# Substitutions in a minibinder against an ArpU family regulator

The target is an ArpU family transcriptional regulator from Lactobacillaceae.

Target sequence: MTETTDNLSLFPEVDEQATIKKVTSFFKVTFPKMVRYSGRSITNLQSPVISDMPGVKNVENNADRRIVQRLTAENVVEQTMKALNVCDSISQTIIKKLYLSDHRVYDFQIWKEIGYQERRYYYYKNRALLAFADYYMLDDLHEFQEPKKLQV

Starting binder sequence: SEEEKEDEEYLKEVAELSKELEKLKKEGNDEEAKKYGDKLVETLKKIKNRDLKLRVFYFLKRLTFAVGMNEFIAKLVDVIIQ

Here is the predicted structure of the unmutated complex.
Amino acid sequence: MTETTDNLSLFPEVDEQATIKKVTSFFKVTFPKMVRYSGRSITNLQSPVISDMPGVKNVENNADRRIVQRLTAENVVEQTMKALNVCDSISQTIIKKLYLSDHRVYDFQIWKEIGYQERRYYYYKNRALLAFADYYMLDDLHEFQEPKKLQV
Amino acid sequence: SEEEKEDEEYLKEVAELSKELEKLKKEGNDEEAKKYGDKLVETLKKIKNRDLKLRVFYFLKRLTFAVGMNEFIAKLVDVIIQ
Repeated sequence: MTETTDNLSLFPEVDEQATIKKVTSFFKVTFPKMVRYSGRSITNLQSPVISDMPGVKNVENNADRRIVQRLTAENVVEQTMKALNVCDSISQTIIKKLYLSDHRVYDFQIWKEIGYQERRYYYYKNRALLAFADYYMLDDLHEFQEPKKLQV
Repeated sequence: SEEEKEDEEYLKEVAELSKELEKLKKEGNDEEAKKYGDKLVETLKKIKNRDLKLRVFYFLKRLTFAVGMNEFIAKLVDVIIQ
């Protein structure tokens, strides 16, 4: 009956603050880079990307490397949008306005626009970033707490 | 409760299947490891408690990346979207 506590210790809890930092870095650094490598613009992220390129084969030269890099970047952009589209409507709104705009947008502009108080806005922003980490498929954006000591 | 007891059995099952999957991947037995991956996805579906399901999901996602079974990540995400 109670021995299952050993099994629960195998499933560490998410470090929410570290995860939020990792997702924020993804949207500030990784994602814009992948948009550029894919040849898309931030304003074109809503449109489906239809590639008529076949699957990537052996990479033997610089032209082949650039094709693989572009296809990899296109996949990151596609999976980013898929994960975002799974999020609830407020999460999509916050992330799209904050990170997917073609100009700098500040947090206060968003919370005033959607009608939230500052504290409520940051609660939903943090939830949005954590939810994105759940649905993103190409990399593990979660960080985990240290396992608790076994003498508990 | 009956749901808590069932979920505890599912946790035990996840732990056992995960150990065998790691062993099979280490041995290079990719075909058998895929069967264990499928069993893990099915077991995740059965967990009733949402918080527990998410904790198991995080563990399985990390395991799948670690052992190089990336094709299972979409299946795991599909379970928690429900």

All structures and binding effects described here are computed predictions, and none has been measured.

## Design 1

Q: Ile73, in the binder's fourth helix, rests against the target's Met137. What does I73V do?

A: The substitution is predicted to be tolerated, with no clear gain, so the starting binder remains the parent, the best design so far. Valine still reaches Met137, suggesting that isoleucine's extra carbon is dispensable.

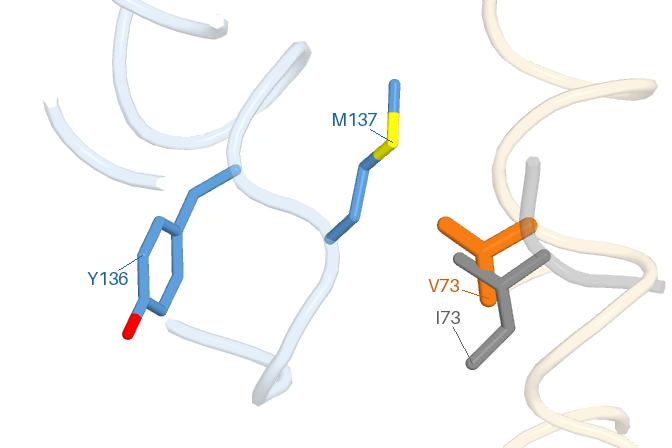
I73V near the target's Tyr136 and Met137, with the old side chain gray, the new one orange and target residues blue. Dashes in these pictures mark polar contacts in a single prediction; the text counts only contacts that most of the models share.

## Design 2

Q: Leu54, in the binder's third helix, has no consistent contact with the target. How does L54M fare?

A: This design is a better predicted binder and becomes the parent. Met54 only grazes the target's Asp134. Its flexible side chain may fit the edge of the interface more easily, but so faint a contact does not really explain the gain.

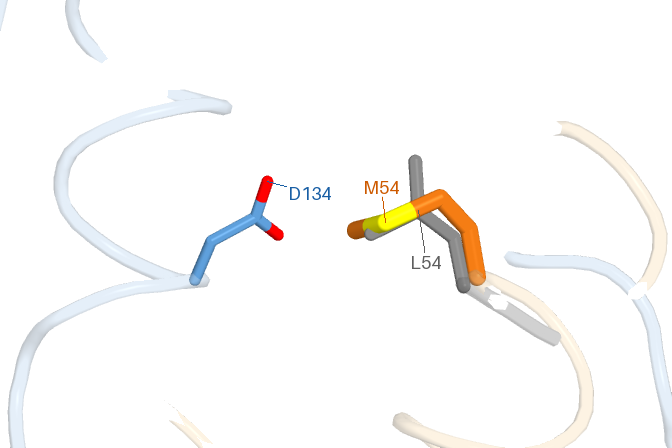
L54M beside the target's Asp134.

## Design 3

Q: The binder's Tyr58, in helix 3, lies against the target's Val14, Asp134, His142 and Phe144 and hydrogen-bonds to Asp134. What follows from Y58R?

A: The substitution is predicted to be advantageous and is carried forward with Met54. Arginine keeps the contacts with Val14, His142 and Phe144 and forms a salt bridge with Asp134. It probably helps by pairing a positive charge with the carboxylate while its long stem covers the neighbors. Elsewhere, the binder's Met54 settles against Asp134, while its Ala74 and Val77 lose touch with the target's Met137 and Tyr135, respectively.

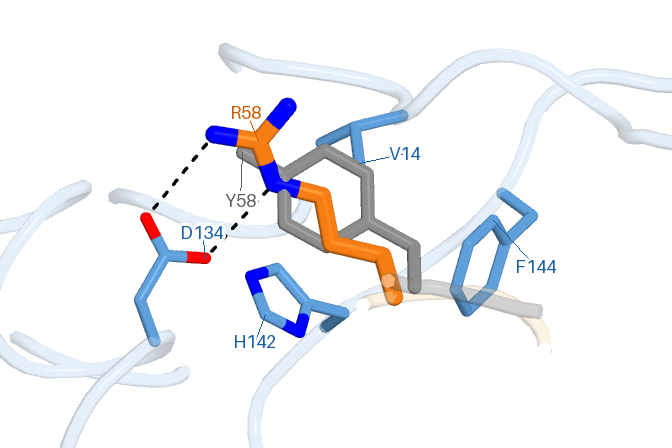
Y58R among the target's Val14, Asp134, His142 and Phe144.

## Design 4

Q: Glu8, in the binder's first helix, touches the target's Thr4. What happens when E8R reverses its charge?

A: The design is level with the parent by the score and is not kept. Arg8 merely brushes the target's Thr4 and Asn7, and the binder's Leu11 loses contact with Asn7. The sign of the charge here seems to matter little.

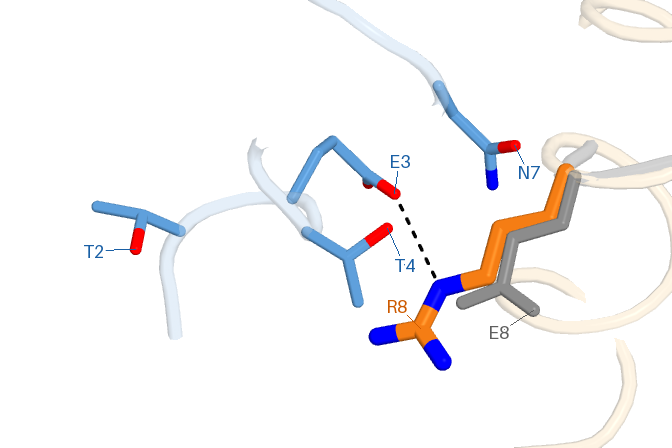
E8R near the target's Thr2, Glu3, Thr4 and Asn7.

## Design 5

Q: The binder's Leu52, in helix 3, meets the target's Leu8. What is the effect of L52V?

A: Valine is predicted to be tolerated, and the parent stays. The shorter side chain hardly reaches Leu8, and the binder's Glu8 parts from the target's Thr4. Both contacts appear to contribute little.

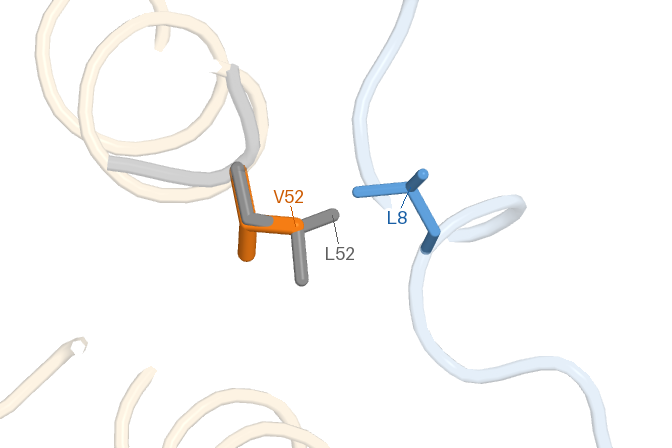
L52V beside the target's Leu8.

## Design 6

Q: Ala74, in binder helix 4, makes only glancing contact with the target's Met137. How does A74M compare?

A: It is an equally good predicted binder, so Ala74 stays. Methionine makes fuller contact with Met137, but extra nonpolar contact at this spot apparently adds little.

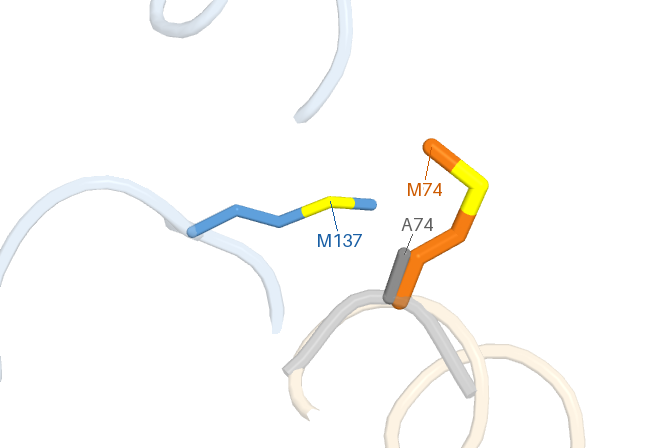
A74M beside the target's Met137.

## Design 7

Q: The binder's Arg58 pairs with the target's Asp134 and touches Val14, His142 and Phe144. What does R58S do?

A: The design is inferior by the score, and arginine is retained. Serine touches only Phe144, and the lost salt bridge and reach are the likely cause. The binder's Ala74 and Val77 regain contact with the target's Met137 and Tyr135, which does not make up the difference.

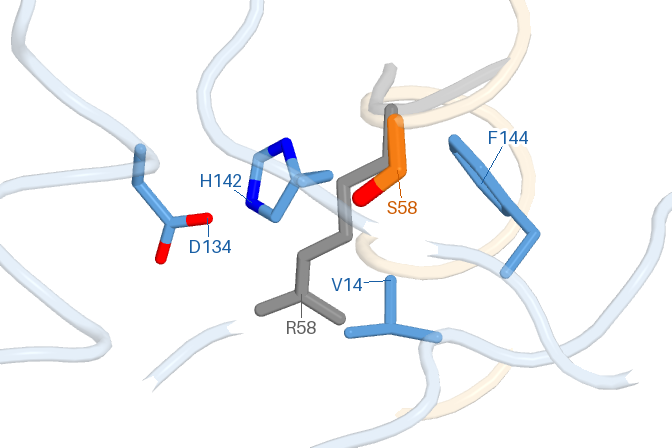
R58S with the target's Val14, Asp134, His142 and Phe144.

## Design 8

Q: Phe57, in binder helix 3, leans on the target's Asp134. What comes of adding a hydroxyl with F57Y?

A: Predicted binding is essentially unchanged, as is the parent. Tyrosine keeps the contact and adds a hydrogen bond to the Asp134 backbone, while the binder's Arg58 loses the target's Val14. The two effects may cancel.

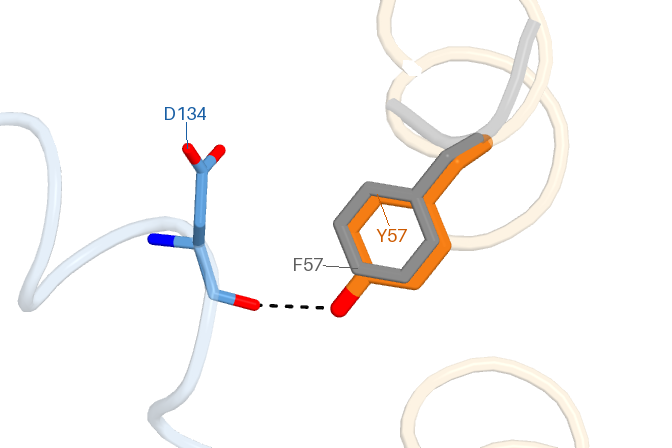
F57Y beside the target's Asp134.

## Design 9

Q: The binder's Phe59, in helix 3, sits against the target's Phe11. How does F59P fare?

A: Proline is predicted to be tolerated but is not adopted. It touches the target's Phe11, Pro12 and Phe144, while the binder's Ala15 and Val77 gain contacts with the target's Leu10 and Tyr135. These may offset the missing aromatic ring. Proline usually strains a helix, so this result says little about folding stability.

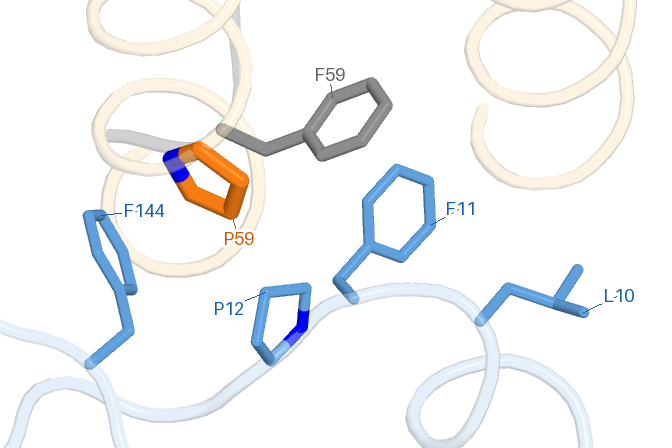
F59P among the target's Leu10, Phe11, Pro12 and Phe144.

## Design 10

Q: Phe65, in binder helix 3, covers the target's loop residues Leu138, Asp139 and Asp140. What is the result of F65L?

A: By the score the design is equivalent to the parent, which stays. Leucine keeps the aspartates but loses Leu138, so the ring seems optional. The binder's Arg62 and Ala74 pick up the target's Asp140 and Met137, while its Glu8 and Leu11 release the target's Thr4 and Asn7.

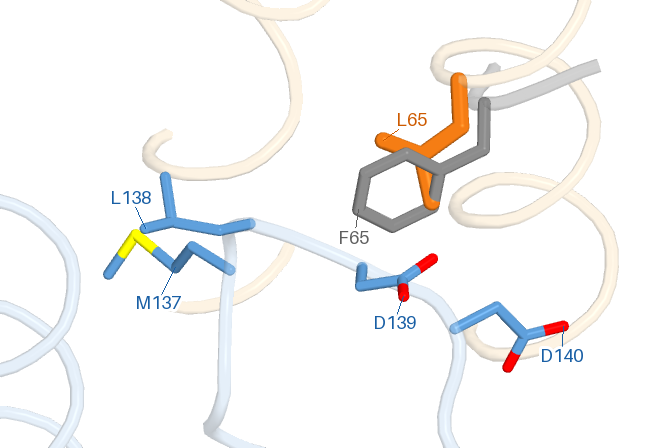
F65L along the target's Met137, Leu138, Asp139 and Asp140.

## Design 11

Q: Asn70, in binder helix 4, makes no lasting contact with the target. Does N70Q change anything?

A: The substitution is predicted to be neutral and is left behind. Glutamine also makes no lasting contact, as expected for a conservative change outside the interface.

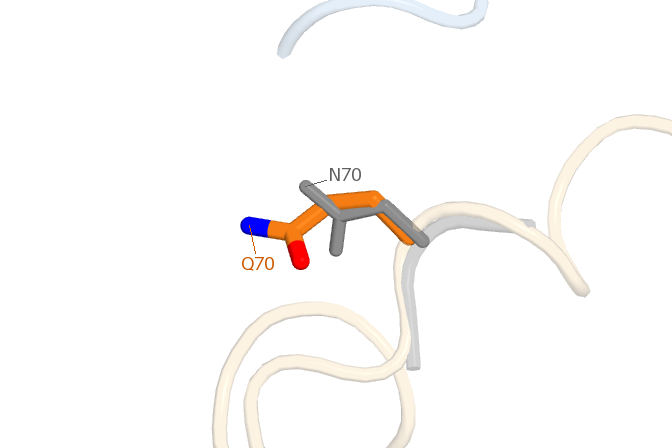
N70Q, with no target residue close enough to be drawn.

## Design 12

Q: In the parent, the binder's Arg58 spans the target's Val14, His142 and Phe144 and forms a salt bridge with Asp134. What does R58D do?

A: This substitution is predicted to be severely damaging, so Arg58 remains. Like serine, aspartate retains only the Phe144 contact, but it also puts a negative charge close to Asp134. Repulsion probably explains why the loss is larger than with serine. The binder's Val77 again meets the target's Tyr135, without rescuing the design.

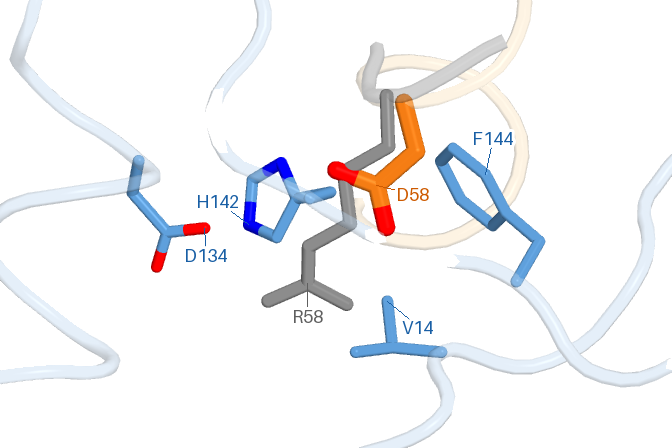
R58D with the target's Val14, Asp134, His142 and Phe144.

## Design 13

Q: The binder's Leu52 makes a nonpolar contact with the target's Leu8. What happens when L52D puts a charge there?

A: The design is a comparable predicted binder and does not replace the parent. Aspartate still touches Leu8, and the binder's Phe59 gains contact with the target's Pro12. Together with the valine result, this suggests a peripheral position that needs no large hydrophobic side chain.

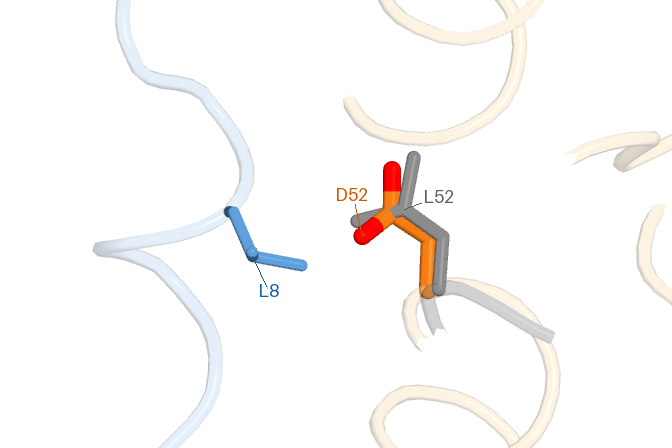
L52D beside the target's Leu8.

## Design 14

Q: Arg62, in binder helix 3, lies along the target's Phe144. How does R62H compare?

A: Histidine is predicted to be tolerated, leaving the parent in place. It keeps the Phe144 contact and hydrogen-bonds to the target's Asp140, while the binder's Ala15 reaches the target's Leu10. Unlike Arg58, Arg62 has no salt bridge with the target to lose, which may be why it is replaceable.

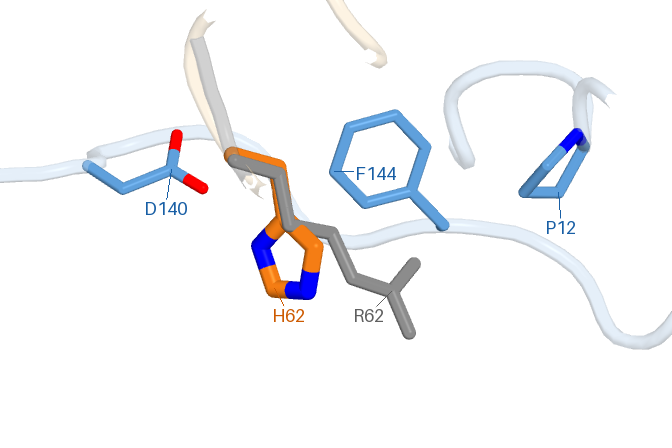
R62H near the target's Pro12, Asp140 and Phe144.

## Design 15

Q: The binder's Leu11, in helix 1, nestles against the target's Asn7, Leu8 and Phe11. What is the effect of L11I?

A: The score shows no clear difference, so leucine stays. Isoleucine keeps Asn7 and Phe11 but loses Leu8. The binder's Val56 also loses Phe11, while its Val77 gains the target's Tyr135. Either nonpolar shape seems adequate here.

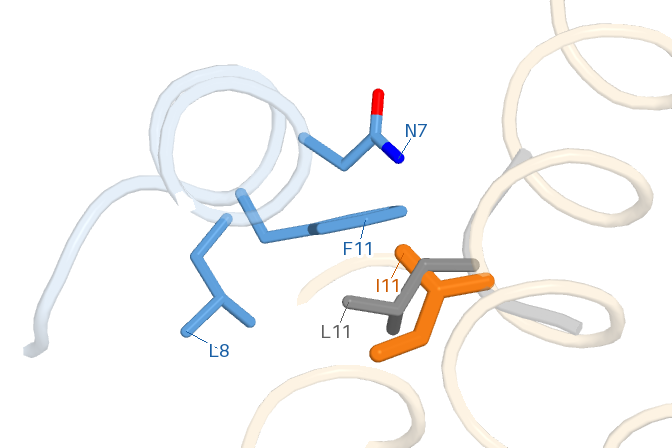
L11I among the target's Asn7, Leu8 and Phe11.

## Design 16

Q: The binder's Glu8 rests on the target's Thr4. What follows when E8G removes its side chain?

A: The change is predicted to be tolerated and is not carried forward. Gly8 makes a backbone hydrogen bond to the target's Asn7, and the binder's Glu4 makes one to Thr4. With glutamate, arginine and glycine performing alike, this side chain appears unimportant.

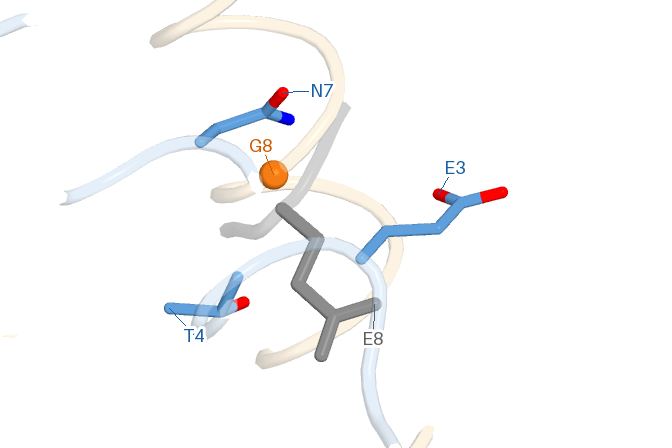
E8G near the target's Glu3, Thr4 and Asn7.

## What the target wants from a binder

The best overall is Design 3, carrying L54M/Y58R. It is a far better predicted binder than the starting design, and its interface is modelled with confidence.

Final binder sequence: SEEEKEDEEYLKEVAELSKELEKLKKEGNDEEAKKYGDKLVETLKKIKNRDLKMRVFRFLKRLTFAVGMNEFIAKLVDVIIQ

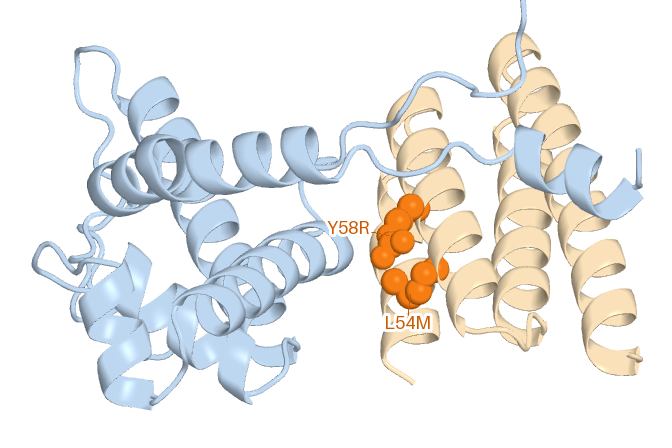
The final complex, with the target pale blue, the binder pale orange and the side chains that differ from the start as orange spheres.

The predictions favor a long, positively charged side chain at binder position 58, able to pair with the target's Asp134 while touching Val14, His142 and Phe144. They also favor methionine over leucine at position 54, beside the same aspartate, though the reason is less clear.

Helix 3 carries much of the remaining modelled interface. The binder's Arg55 forms a salt bridge with the target's Glu13 and hydrogen-bonds to the backbone of Leu8 and Phe11. The binder's Lys61 hydrogen-bonds to the target backbone at Ala133, Asp134 and Tyr136. Neither was varied, so their importance is inferred from structure alone.

Nonpolar side chains complete the interface. Binder positions 11, 14, 56 and 59 surround the target's Phe11, positions 73 and 77 meet Met137, and positions 80 and 81 meet Tyr135. The substitutions tried at 8, 11, 52, 57, 59, 62, 65, 70, 73 and 74 leave predicted binding about the same, even when they add contacts or hydrogen bonds. What the predictions disfavor is a short side chain at position 58, above all a negatively charged one facing Asp134.